# Fitting a nanobody to a charged patch on a glutathione S-transferase

A protein surface that mixes arginines and aspartate with aromatic and aliphatic side chains poses a double problem: a binder must cover the greasy parts without stripping water from charges it cannot pair. The target here, a glutathione S-transferase family protein from an unclassified Mesorhizobium, offered such a surface across helices and loops. Both the complexes and the binding outcomes described below were computed, not measured.

Target sequence: EADAIACRLSRDAHSDFWRTGEDEPEMIRWLSWGKEHFAFACDMVHFERGTKQRYGIGPIDQKRVEEGLNQFHTAAAILDAVLAERQWLVGNSVSYADFRMATFLPFNEAARLPLDDYSSVSRWYRRLEDIGAWRDPFKGMDAPELPPVPQTAVADQR

Starting nanobody: QVQLQESGGGLVQAGGSLRLSCAVSGSIKYISEMDWYRQAPGKQRELVASLSRKGITDYADSVKGRFTITRDNAKNTVYLQMNSLKPEDTAVYYCHAFVIGEGGIFNVGNYWGQGTQVTVSS

Predicted complex (target, then binder):
């Protein structure tokens, strides 16, 4: 399971990437909230605009796109307000919560979620993109290995 | 091992100008984002200006049109040009950098300078 793997690898690397102690409950809250709201909305739009076209599953259901975009705007507004006052979701450095929240954003060329409406979210994602290992954690010999950020297997089949 | 050094603060009359500088030194692969924050007495620290590696800027509404952030990547230095200063701009200004080291995600850091006082008299 991706969360358990990330926890194990963070501990094996002697890293606080998976937060422990006082910050762990906040990290877990962000993981849960993201799965139910922000990442869920991103995935809903990506399924219609990306997955369906890639695999020829059928026409885009514009009603579902609208539902996903409405949910995205609600969740993104909350995320944007939080990130206006801090660099990362938990504490003063990047954590697993940031990676999980951004799970579907690498696919936004197809999904076309309106990230630009949210300046703090956009700035936050630009930082994640600069890390280099974010999109391909197994490339360079000098990059630390991260477990793959799991794609929902269901999303690939939609 | 990464150090940020601010300079250029001081006392200035309302309507005047100052230029803040922040030099980043130490063991770095590259600098992703460089920002200026400020904190007035009794207030929370707020983002003033942000500049991404690719040149994308963001400004607080209260400083748009008056402040300009720039960076010199060869010198690892960020600047804040502050024009048309107001007493409300009085604060300690902090430089912030998101720095990427060798080894990707496990060698990243957010670094802060010690701050430089800007005082704008009426």
């Amino acid at each position: 399971e991706a969360d358990a793997i990330a926890c194990r690898l963070s501990r094996d690397a002697h890293s606080d990437f998976w937060r422990t102690g006082e910050d762990e409950p906040e990290m877990i809250r962000w993981l849960s909230w993201g799965k139910e709201h922000f990442a869920f909305a991103c995935d809903m739009v990506h399924f219609e605009r990306g997955t369906k076209q890639r695999y020829g599953i059928g026409p885009i259901d514009q009603k579902r796109v609208e539902e996903g975009l409405n949910q995205f705007h609600t969740a993104a507004a909350i995320l944007d307000a939080v990130l206006a006052e801090r660099q990362w979701l938990v504490g003063n450095s990047v954590s697993y919560a940031d990676f999980r929240m951004a799970t579907f954003l690498p696919f936004n060329e197809a999904a076309r979620l309106p990230l630009d409406d949210y300046s703090s979210v956009s700035r936050w994602y630009r930082r994640l993109e600069d890390i280099g290992a974010w999109r391909d954690p197994f490339k360079g010999m000098d990059a630390p290995e991260l477990p793959p950020v799991p794609q929902t297997a269901v999303a690939d089949q939609r | 091992q990464v150090q940020l050094q601010e300079s250029g603060g001081g006392l200035v009359q309302a309507g005047g100008s100052l230029r803040l500088s922040c030099a980043v030194s130490g063991s770095i692969k590259y600098i992703s984002e460089m920002d200026w924050y400020r904190q007035a007495p009794g207030k929370q620290r707020e983002l003033v200006a942000s500049l991404s590696r690719k040149g994308i800027t963001d400004y607080a509404d209260s400083v748009k049109g008056r402040f300009t952030i720039t960076r010199d990547n060869a010198k690892n230095t960020v600047y804040l040009q502050m024009n048309s200063l107001k007493p409300e701009d009085t604060a300690v200004y902090y430089c912030h950098a998101f720095v990427i080291g060798e080894g990707g995600i496990f060698n990243v850091g957010n670094y802060w300078g010690q701050g430089t006082q800007v005082t704008v008299s009426s």

Numbering runs sequentially along each chain, not by an antibody scheme. Edited residues always belong to the nanobody, and the partners they touch belong to the target.

In the starting model, the nanobody's CDR1 and CDR2 loops met the target's Arg123, Arg126, Arg127 and Asp130. Its CDR3 reached Trp88 and a hydrophobic patch formed by Phe17, Val94, Phe99 and Ile131.

## Ser50→Leu, Ser52→Phe and Phe106→Tyr

In CDR2, Ser50 grazed the target's Arg123 and Ser52 grazed Arg126, while Phe106 in CDR3 rested on Ser15. The variant was predicted to bind far worse than the start. It could not be placed reliably on the target, perhaps because bulky hydrophobic side chains crowded the arginines.

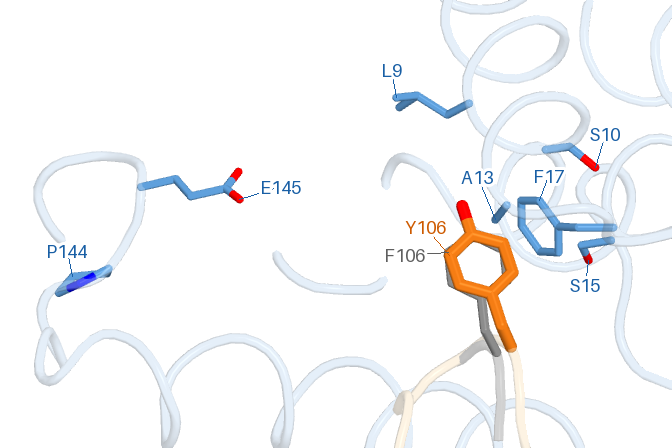
Phe106→Tyr near the target's Ser15 and Phe17, with the old side chain gray, the new one orange and target residues blue. These views use one predicted model apiece and draw its polar contacts as dashes; some don't hold up in repeat predictions, and the text doesn't count them.

## Asp35→Arg, Ile105→Arg and Phe106→Leu

Asp35 in CDR1 brushed the target's Gln87, Ile105 in CDR3 lay against Phe17, Val94, Phe99 and Ile131, and Phe106 touched Ser15. Predicted affinity fell sharply. No dependable binding orientation emerged. Arginine is costly to bury among hydrophobic residues, and extra positive charge may also have repelled this arginine-rich site.

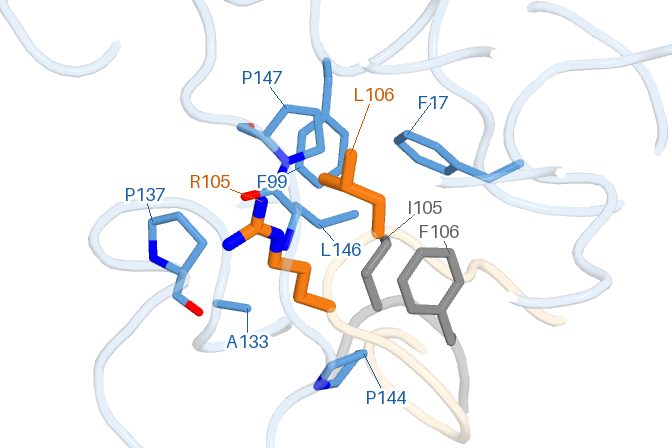
Ile105→Arg and Phe106→Leu, with the target's Phe17, Phe99 and Ala133.

## Val99→Ile, Ile105→Gly and Asn110→Asp

All these edits lay in CDR3. Val99 had no lasting contact, Ile105 occupied the hydrophobic patch, and Asn110 packed against the target's Trp88, hydrogen-bonding to it and to the Asn92 backbone. The combination was computed to be strongly favorable and became the best design so far, with all its edits carried forward.

The nanobody shifted. Asp110 kept the Trp88 interactions and packed against Gln87 but lost the Asn92 bond, while neither Ile99 nor Gly105 held a contact. The binder's Asp58 switched its salt bridge from Arg126 to Arg123. Glycine may have let the loop relax, and aspartate is a good acceptor for an indole NH, but no edit's share was isolated.

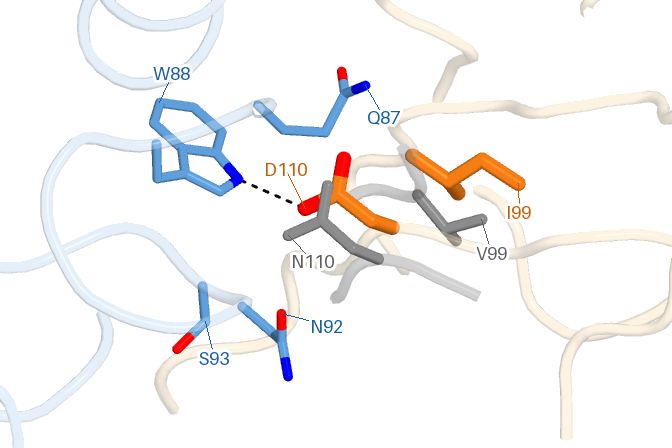
Asn110→Asp and Val99→Ile, with the target's Gln87, Trp88 and Asn92.

## Lys29→Phe, Tyr30→Asn and Glu33→Trp

In CDR1 of the best design so far, Lys29 and Tyr30 leaned on the target's Trp134, and Tyr30 also packed against Asp130 and hydrogen-bonded to its backbone. Glu33 formed a salt bridge with Arg127. These edits were expected to reduce affinity greatly. The modeled complex became uncertain, plausibly because an ion pair and the tyrosine's packing were removed together.

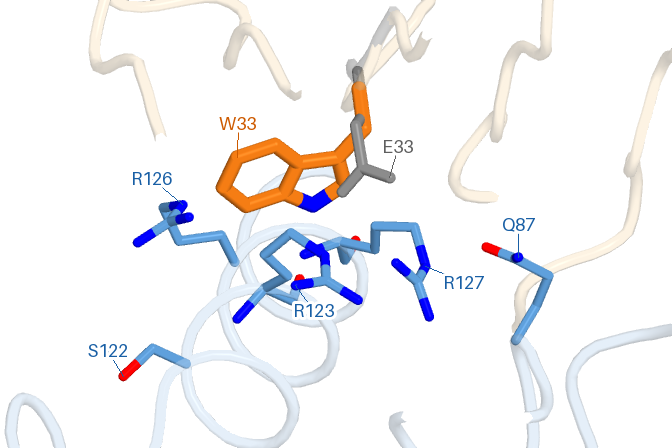
Glu33→Trp, with the target's Arg123, Arg126 and Arg127.

## Ile56→Thr, Asn107→Ser and Asp110→Ser

Ile56 in CDR2 lay against the target's Arg126. In CDR3, Asn107 had no regular partner, while Asp110 engaged Gln87 and Trp88. Predicted binding was much worse. Thr56 still reached Arg126 and Ser107 stayed free, but Ser110 only skimmed Gln87. Serine was probably too short to keep the hydrogen bond to Trp88.

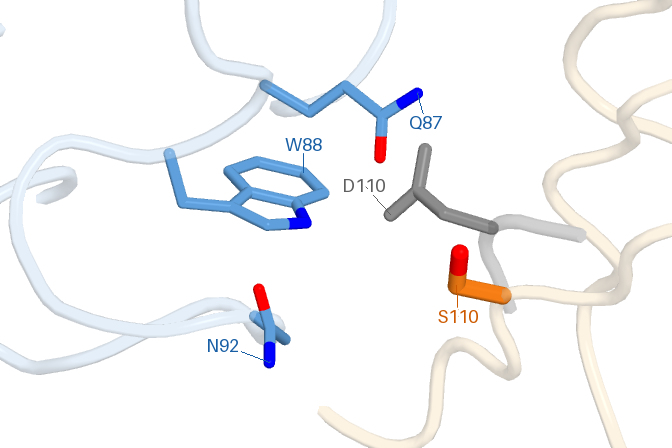
Asp110→Ser, with the target's Gln87, Trp88 and Asn92.

## Tyr30→Phe, Glu102→Pro and Val108→Thr

Tyr30 contacted the target's Asp130 and Trp134. In CDR3, Glu102 lacked a stable contact and Val108 grazed Val94 and Ile131. Predicted affinity was essentially unchanged, and the edits were not kept.

Phe30 packed against Asp130 without the hydrogen bond, and neither Pro102 nor Thr108 engaged the target. In the shifted complex, new contacts, including one between the binder's Ile100 and the target's Ile131, may have offset the losses.

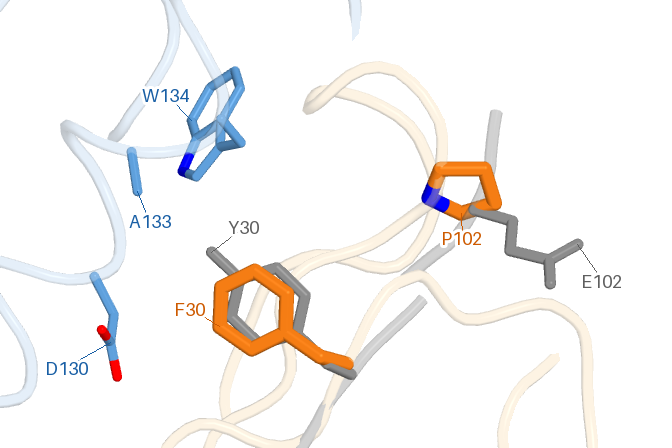
Tyr30→Phe and Glu102→Pro, with the target's Asp130, Ala133 and Trp134.

## Glu33→Thr, Gly105→Trp and Phe106→Met

Glu33 paired with the target's Arg127, Gly105 had no partner, and Phe106 now rested on Pro147. This variant was predicted to bind worse.

Trp105 reached Phe17, Arg135 and Glu145, hydrogen-bonding to the Glu145 backbone, while Met106 brushed Ser15. Thr33 touched Arg127 but could not form a salt bridge, and the one between the binder's Arg53 and the target's Asp130 also broke. The added aromatic contact apparently did not repay the lost ion pairs.

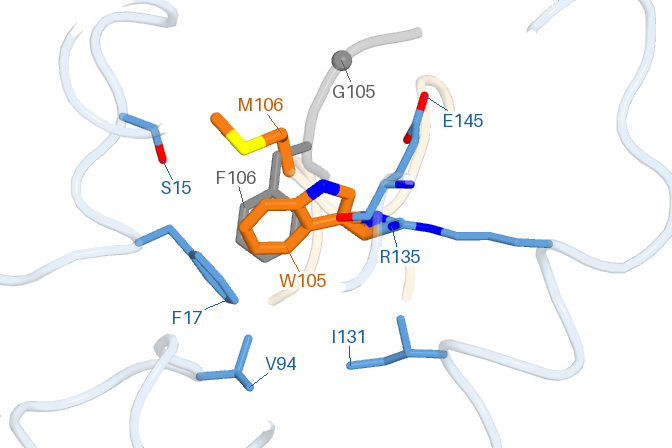
Gly105→Trp and Phe106→Met, with the target's Ser15, Phe17, Arg135 and Glu145.

## Phe98→Val, Gly103→Tyr and Asn107→Ile

Within CDR3, Phe98 nestled among the target's Trp88, Arg127 and Ile131, Gly103 skimmed Trp134, and Asn107 was free. The change was computed to be highly unfavorable. Val98 reached only Trp88, and neither Tyr103 nor Ile107 found a partner. A phenyl ring can span aromatic, aliphatic and arginine surfaces at once, so the smaller valine probably left a gap.

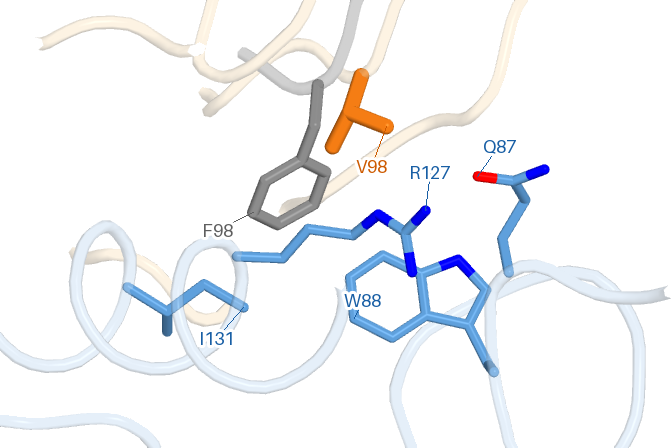
Phe98→Val, with the target's Trp88, Arg127 and Ile131.

## Glu33→Gln, Ile56→Tyr and Ile100→His

Glu33 was paired with the target's Arg127, Ile56 lay on Arg126, and Ile100 in CDR3 covered Asp130 and Trp134. A steep fall in predicted affinity followed.

Gln33 packed against Arg123 and Arg127, Tyr56 stayed on Arg126, and His100 moved to Ile131. Glutamine has glutamate's shape without its charge, so the missing salt bridge was a likely contributor, alongside the altered packing at position 100.

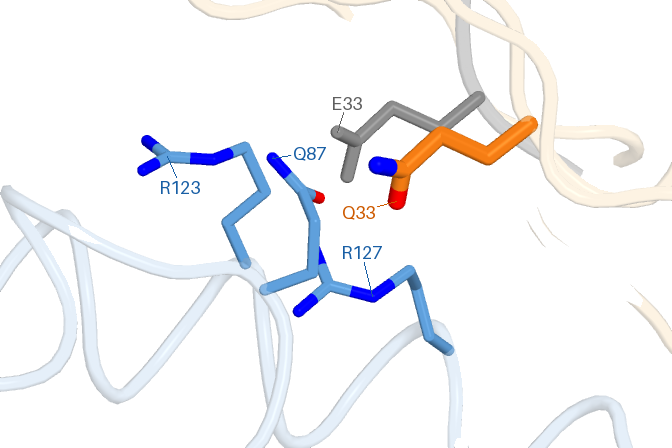
Glu33→Gln, with the target's Gln87, Arg123 and Arg127.

## Arg53→Ile, Ile100→Val and Gly105→Ser

Arg53 in CDR2 formed a salt bridge with the target's Asp130, Ile100 touched Asp130 and Trp134, and Gly105 had no contact. The variant was expected to bind far more weakly.

Ile53 scarcely reached Asp130, Val100 kept only Trp134, and Ser105 gained nothing. The binder's Tyr30 also lost its hydrogen bond to Asp130. Leaving that aspartate without its countercharge and much of its cover probably explained the drop.

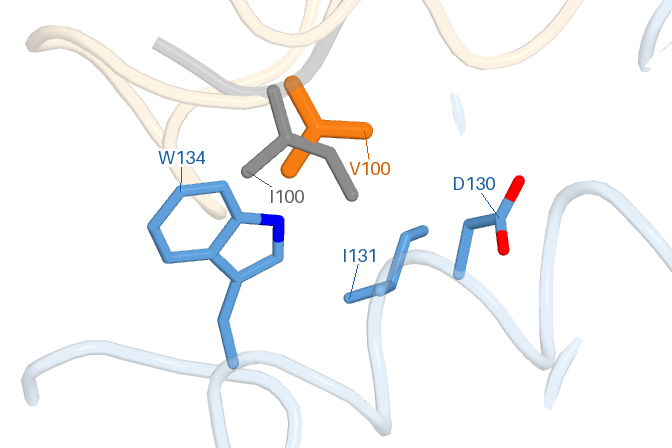
Ile100→Val, with the target's Asp130, Ile131 and Trp134.

## Tyr30→Arg, Ser32→Ala and Gly103→Tyr

Tyr30 and Ser32 in CDR1 both packed against and hydrogen-bonded to the target's Asp130, while Gly103 grazed Trp134. These edits were expected to reduce affinity severely.

Arg30 made only glancing contact with Asp130, and Ala32 touched it but had no hydroxyl to offer. Tyr103 hydrogen-bonded to Gln157, near the target's chain end. That peripheral bond seemingly could not replace the hold on Asp130.

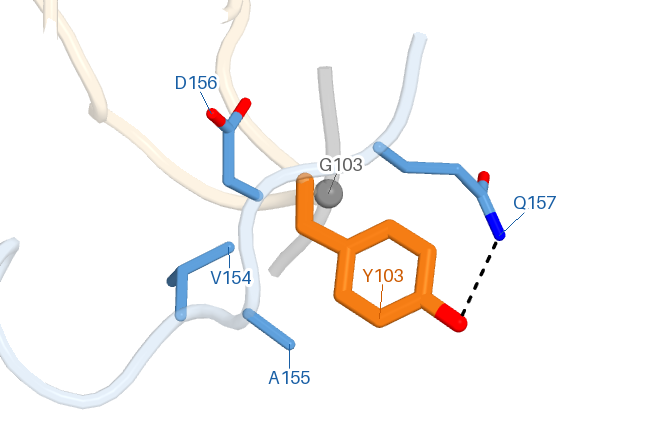
Gly103→Tyr, with the target's Asp156 and Gln157.

## Asp58→Arg, Gly103→Ser and Phe106→Ile

Asp58 in CDR2 formed a salt bridge with the target's Arg123, Gly103 lay at the edge of Trp134, and Phe106 sat on Pro147. Predicted affinity dropped heavily. The nanobody found no convincing placement, as might be expected when a charge reversal sets arginine against arginine.

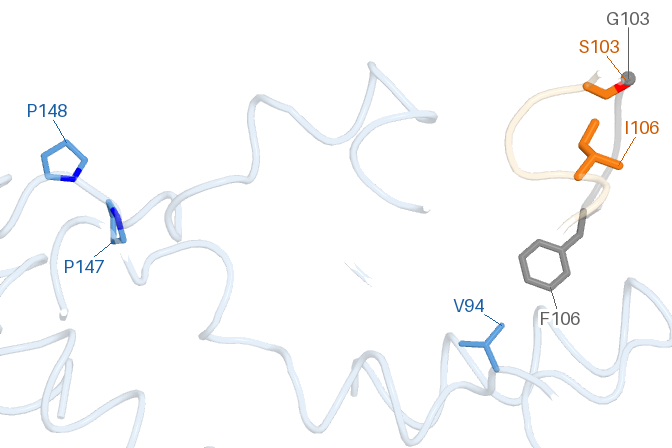
Phe106→Ile and Gly103→Ser, with the target's Val94, Pro147 and Pro148.

## Gly104→Pro, Gly105→Val and Phe106→Leu

Neither CDR3 glycine held a contact, and Phe106 packed against the target's Pro147. The variant was computed to be about neutral and was not carried forward.

Pro104 and Val105 stayed clear of the target, Leu106 moved onto Phe17, and the binder's Asp58 lost its salt bridge to Arg123. This stretch of loop appeared to tolerate stiffer residues, so glycine was not essential at position 105.

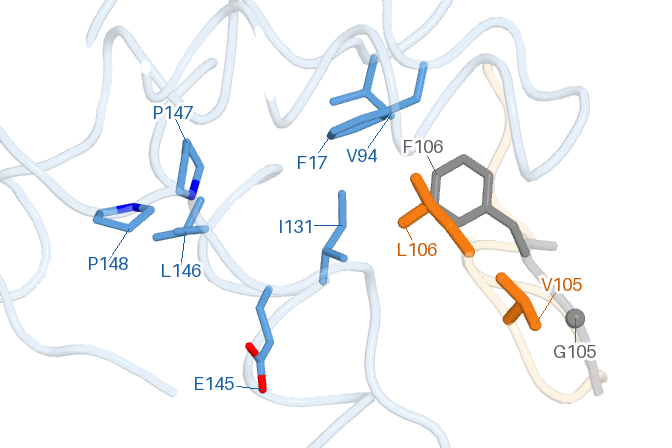
Phe106→Leu and Gly105→Val, with the target's Phe17, Val94 and Pro147.

## Ser32→Trp, Glu33→Lys and Phe106→Leu

Ser32 hydrogen-bonded to the target's Asp130, Glu33 paired with Arg127, and Phe106 touched Pro147. The computed effect was strongly unfavorable. No trustworthy complex was obtained. Since Leu106 had just been tolerated, the likelier causes were tryptophan crowding Asp130 and lysine repelling Arg127.

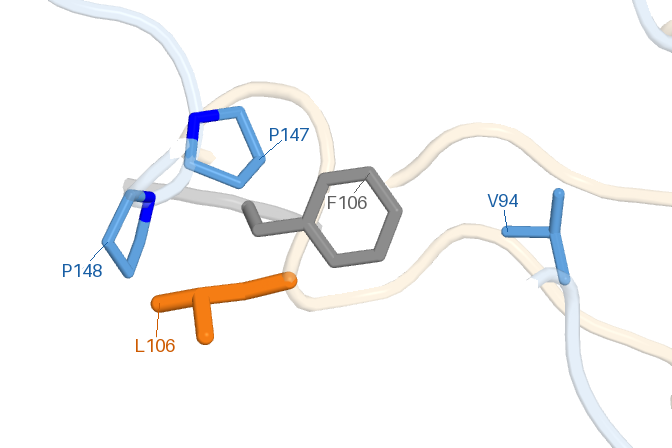
Phe106→Leu, with the target's Val94, Pro147 and Pro148.

## Ser32→Lys, Ser50→Tyr and Ile56→Gln

Ser32 sat against the target's Asp130, Ser50 just reached Arg123, and Ile56 rested on Arg126. This combination was predicted to bind much worse. Its position on the target was left unresolved. Lysine could in principle pair with Asp130, but both serine sites may have had too little room for large side chains.

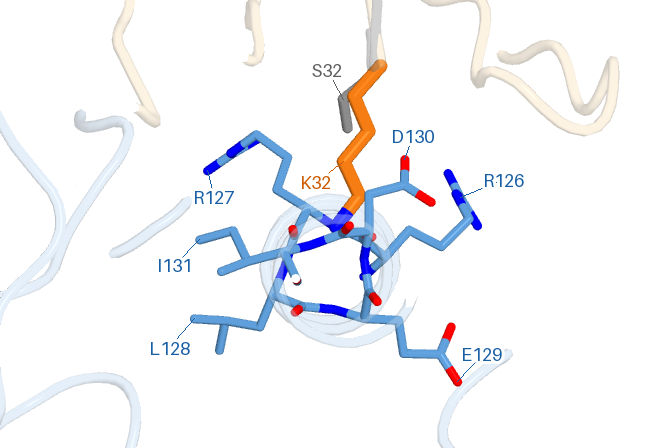
Ser32→Lys, with the target's Arg126, Arg127 and Asp130.

## Tyr30→Phe, Gly101→Leu and Phe106→Leu

Tyr30 engaged the target's Asp130 and Trp134, Gly101 in CDR3 brushed Trp134, and Phe106 lay on Pro147. Predicted affinity rose, and this variant became the best design so far, with all its edits retained.

The nanobody shifted, and Leu106 settled against Phe17, Phe99 and Ala133, a good match for its hydrophobic side chain. Phe30 kept its packing on Asp130, while Leu101 had no lasting contact. Phe30 and Leu106 had each appeared in neutral variants, so the gain may have depended on their combination or on Leu101 reshaping the loop.

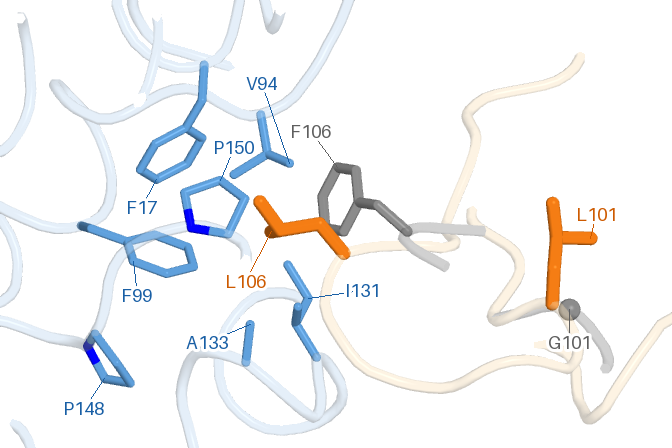
Phe106→Leu and Gly101→Leu, with the target's Phe17, Phe99, Ile131 and Ala133.

## Asp58→Asn, His96→Lys and Leu106→Tyr

Asp58 now only skirted the target's Ser119 and Arg123. In CDR3, His96 packed against Gln87, and Leu106 against Phe17, Phe99 and Ala133. The edits were expected to reduce affinity substantially.

Asn58 hydrogen-bonded to Arg126 and Lys96 stayed on Gln87, but Tyr106 left the hydrophobic patch for Glu145, and the binder's Asp110 lost its packing on Trp88. The larger, more polar tyrosine probably fitted the patch poorly, and the added net positive charge may have compounded the loss.

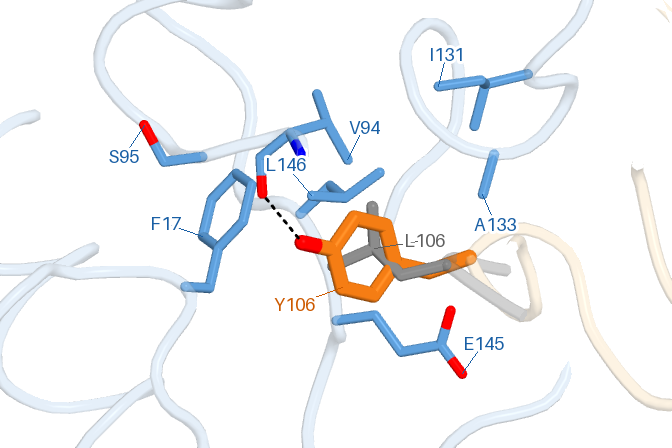
Leu106→Tyr, with the target's Phe17, Ala133 and Glu145.

## The resulting design

The best design overall carried Val99→Ile, Ile105→Gly and Asn110→Asp, followed by Tyr30→Phe, Gly101→Leu and Phe106→Leu. It was predicted to bind far better than the start, with a confidently modeled interface.

Final nanobody: QVQLQESGGGLVQAGGSLRLSCAVSGSIKFISEMDWYRQAPGKQRELVASLSRKGITDYADSVKGRFTITRDNAKNTVYLQMNSLKPEDTAVYYCHAFIILEGGGLNVGDYWGQGTQVTVSS

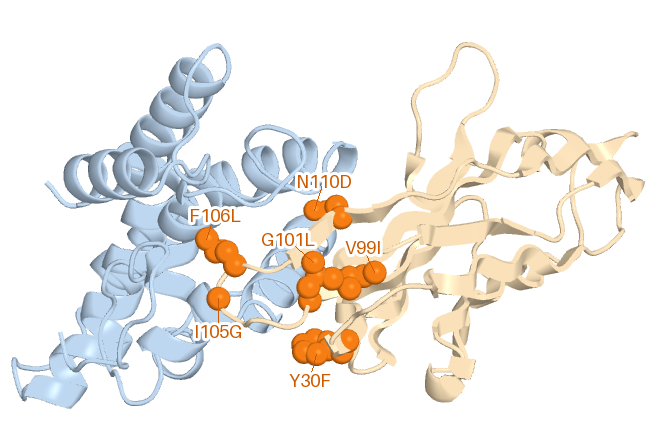
The whole final complex, with the target pale blue, the nanobody pale orange and side chains that differ from the start as orange spheres.

## What this target wants from a binder

Because edits came in groups, individual preferences remain inferences. The predictions favored complementary charges: the binder's Glu33 facing the target's Arg127, and Arg53 facing Asp130. Around that aspartate they favored a small hydrogen-bonding serine at binder position 32, an aromatic ring at 30 and isoleucine at 100.

In CDR3, they favored Phe98 spanning the target's Trp88, Arg127 and Ile131, Asp110 hydrogen-bonding to Trp88, and Leu106 covering Phe17, Phe99 and Ala133. Position 105 needed no side-chain contact, and Gly105 ultimately hydrogen-bonded to Ala133 backbone to backbone. The binder's Tyr37 and His96 against Gln87, Leu47 against Arg123, Ile56 against Arg126 and Val108 against Ile131 completed the interface.

The predictions disfavored variants that added positive charge near the target's arginines, put bulky residues at binder positions 32, 50 or 52, or shortened the side chains at 98 or 110. New contacts at the rim did not compensate for losing the central salt bridges and hydrogen bonds.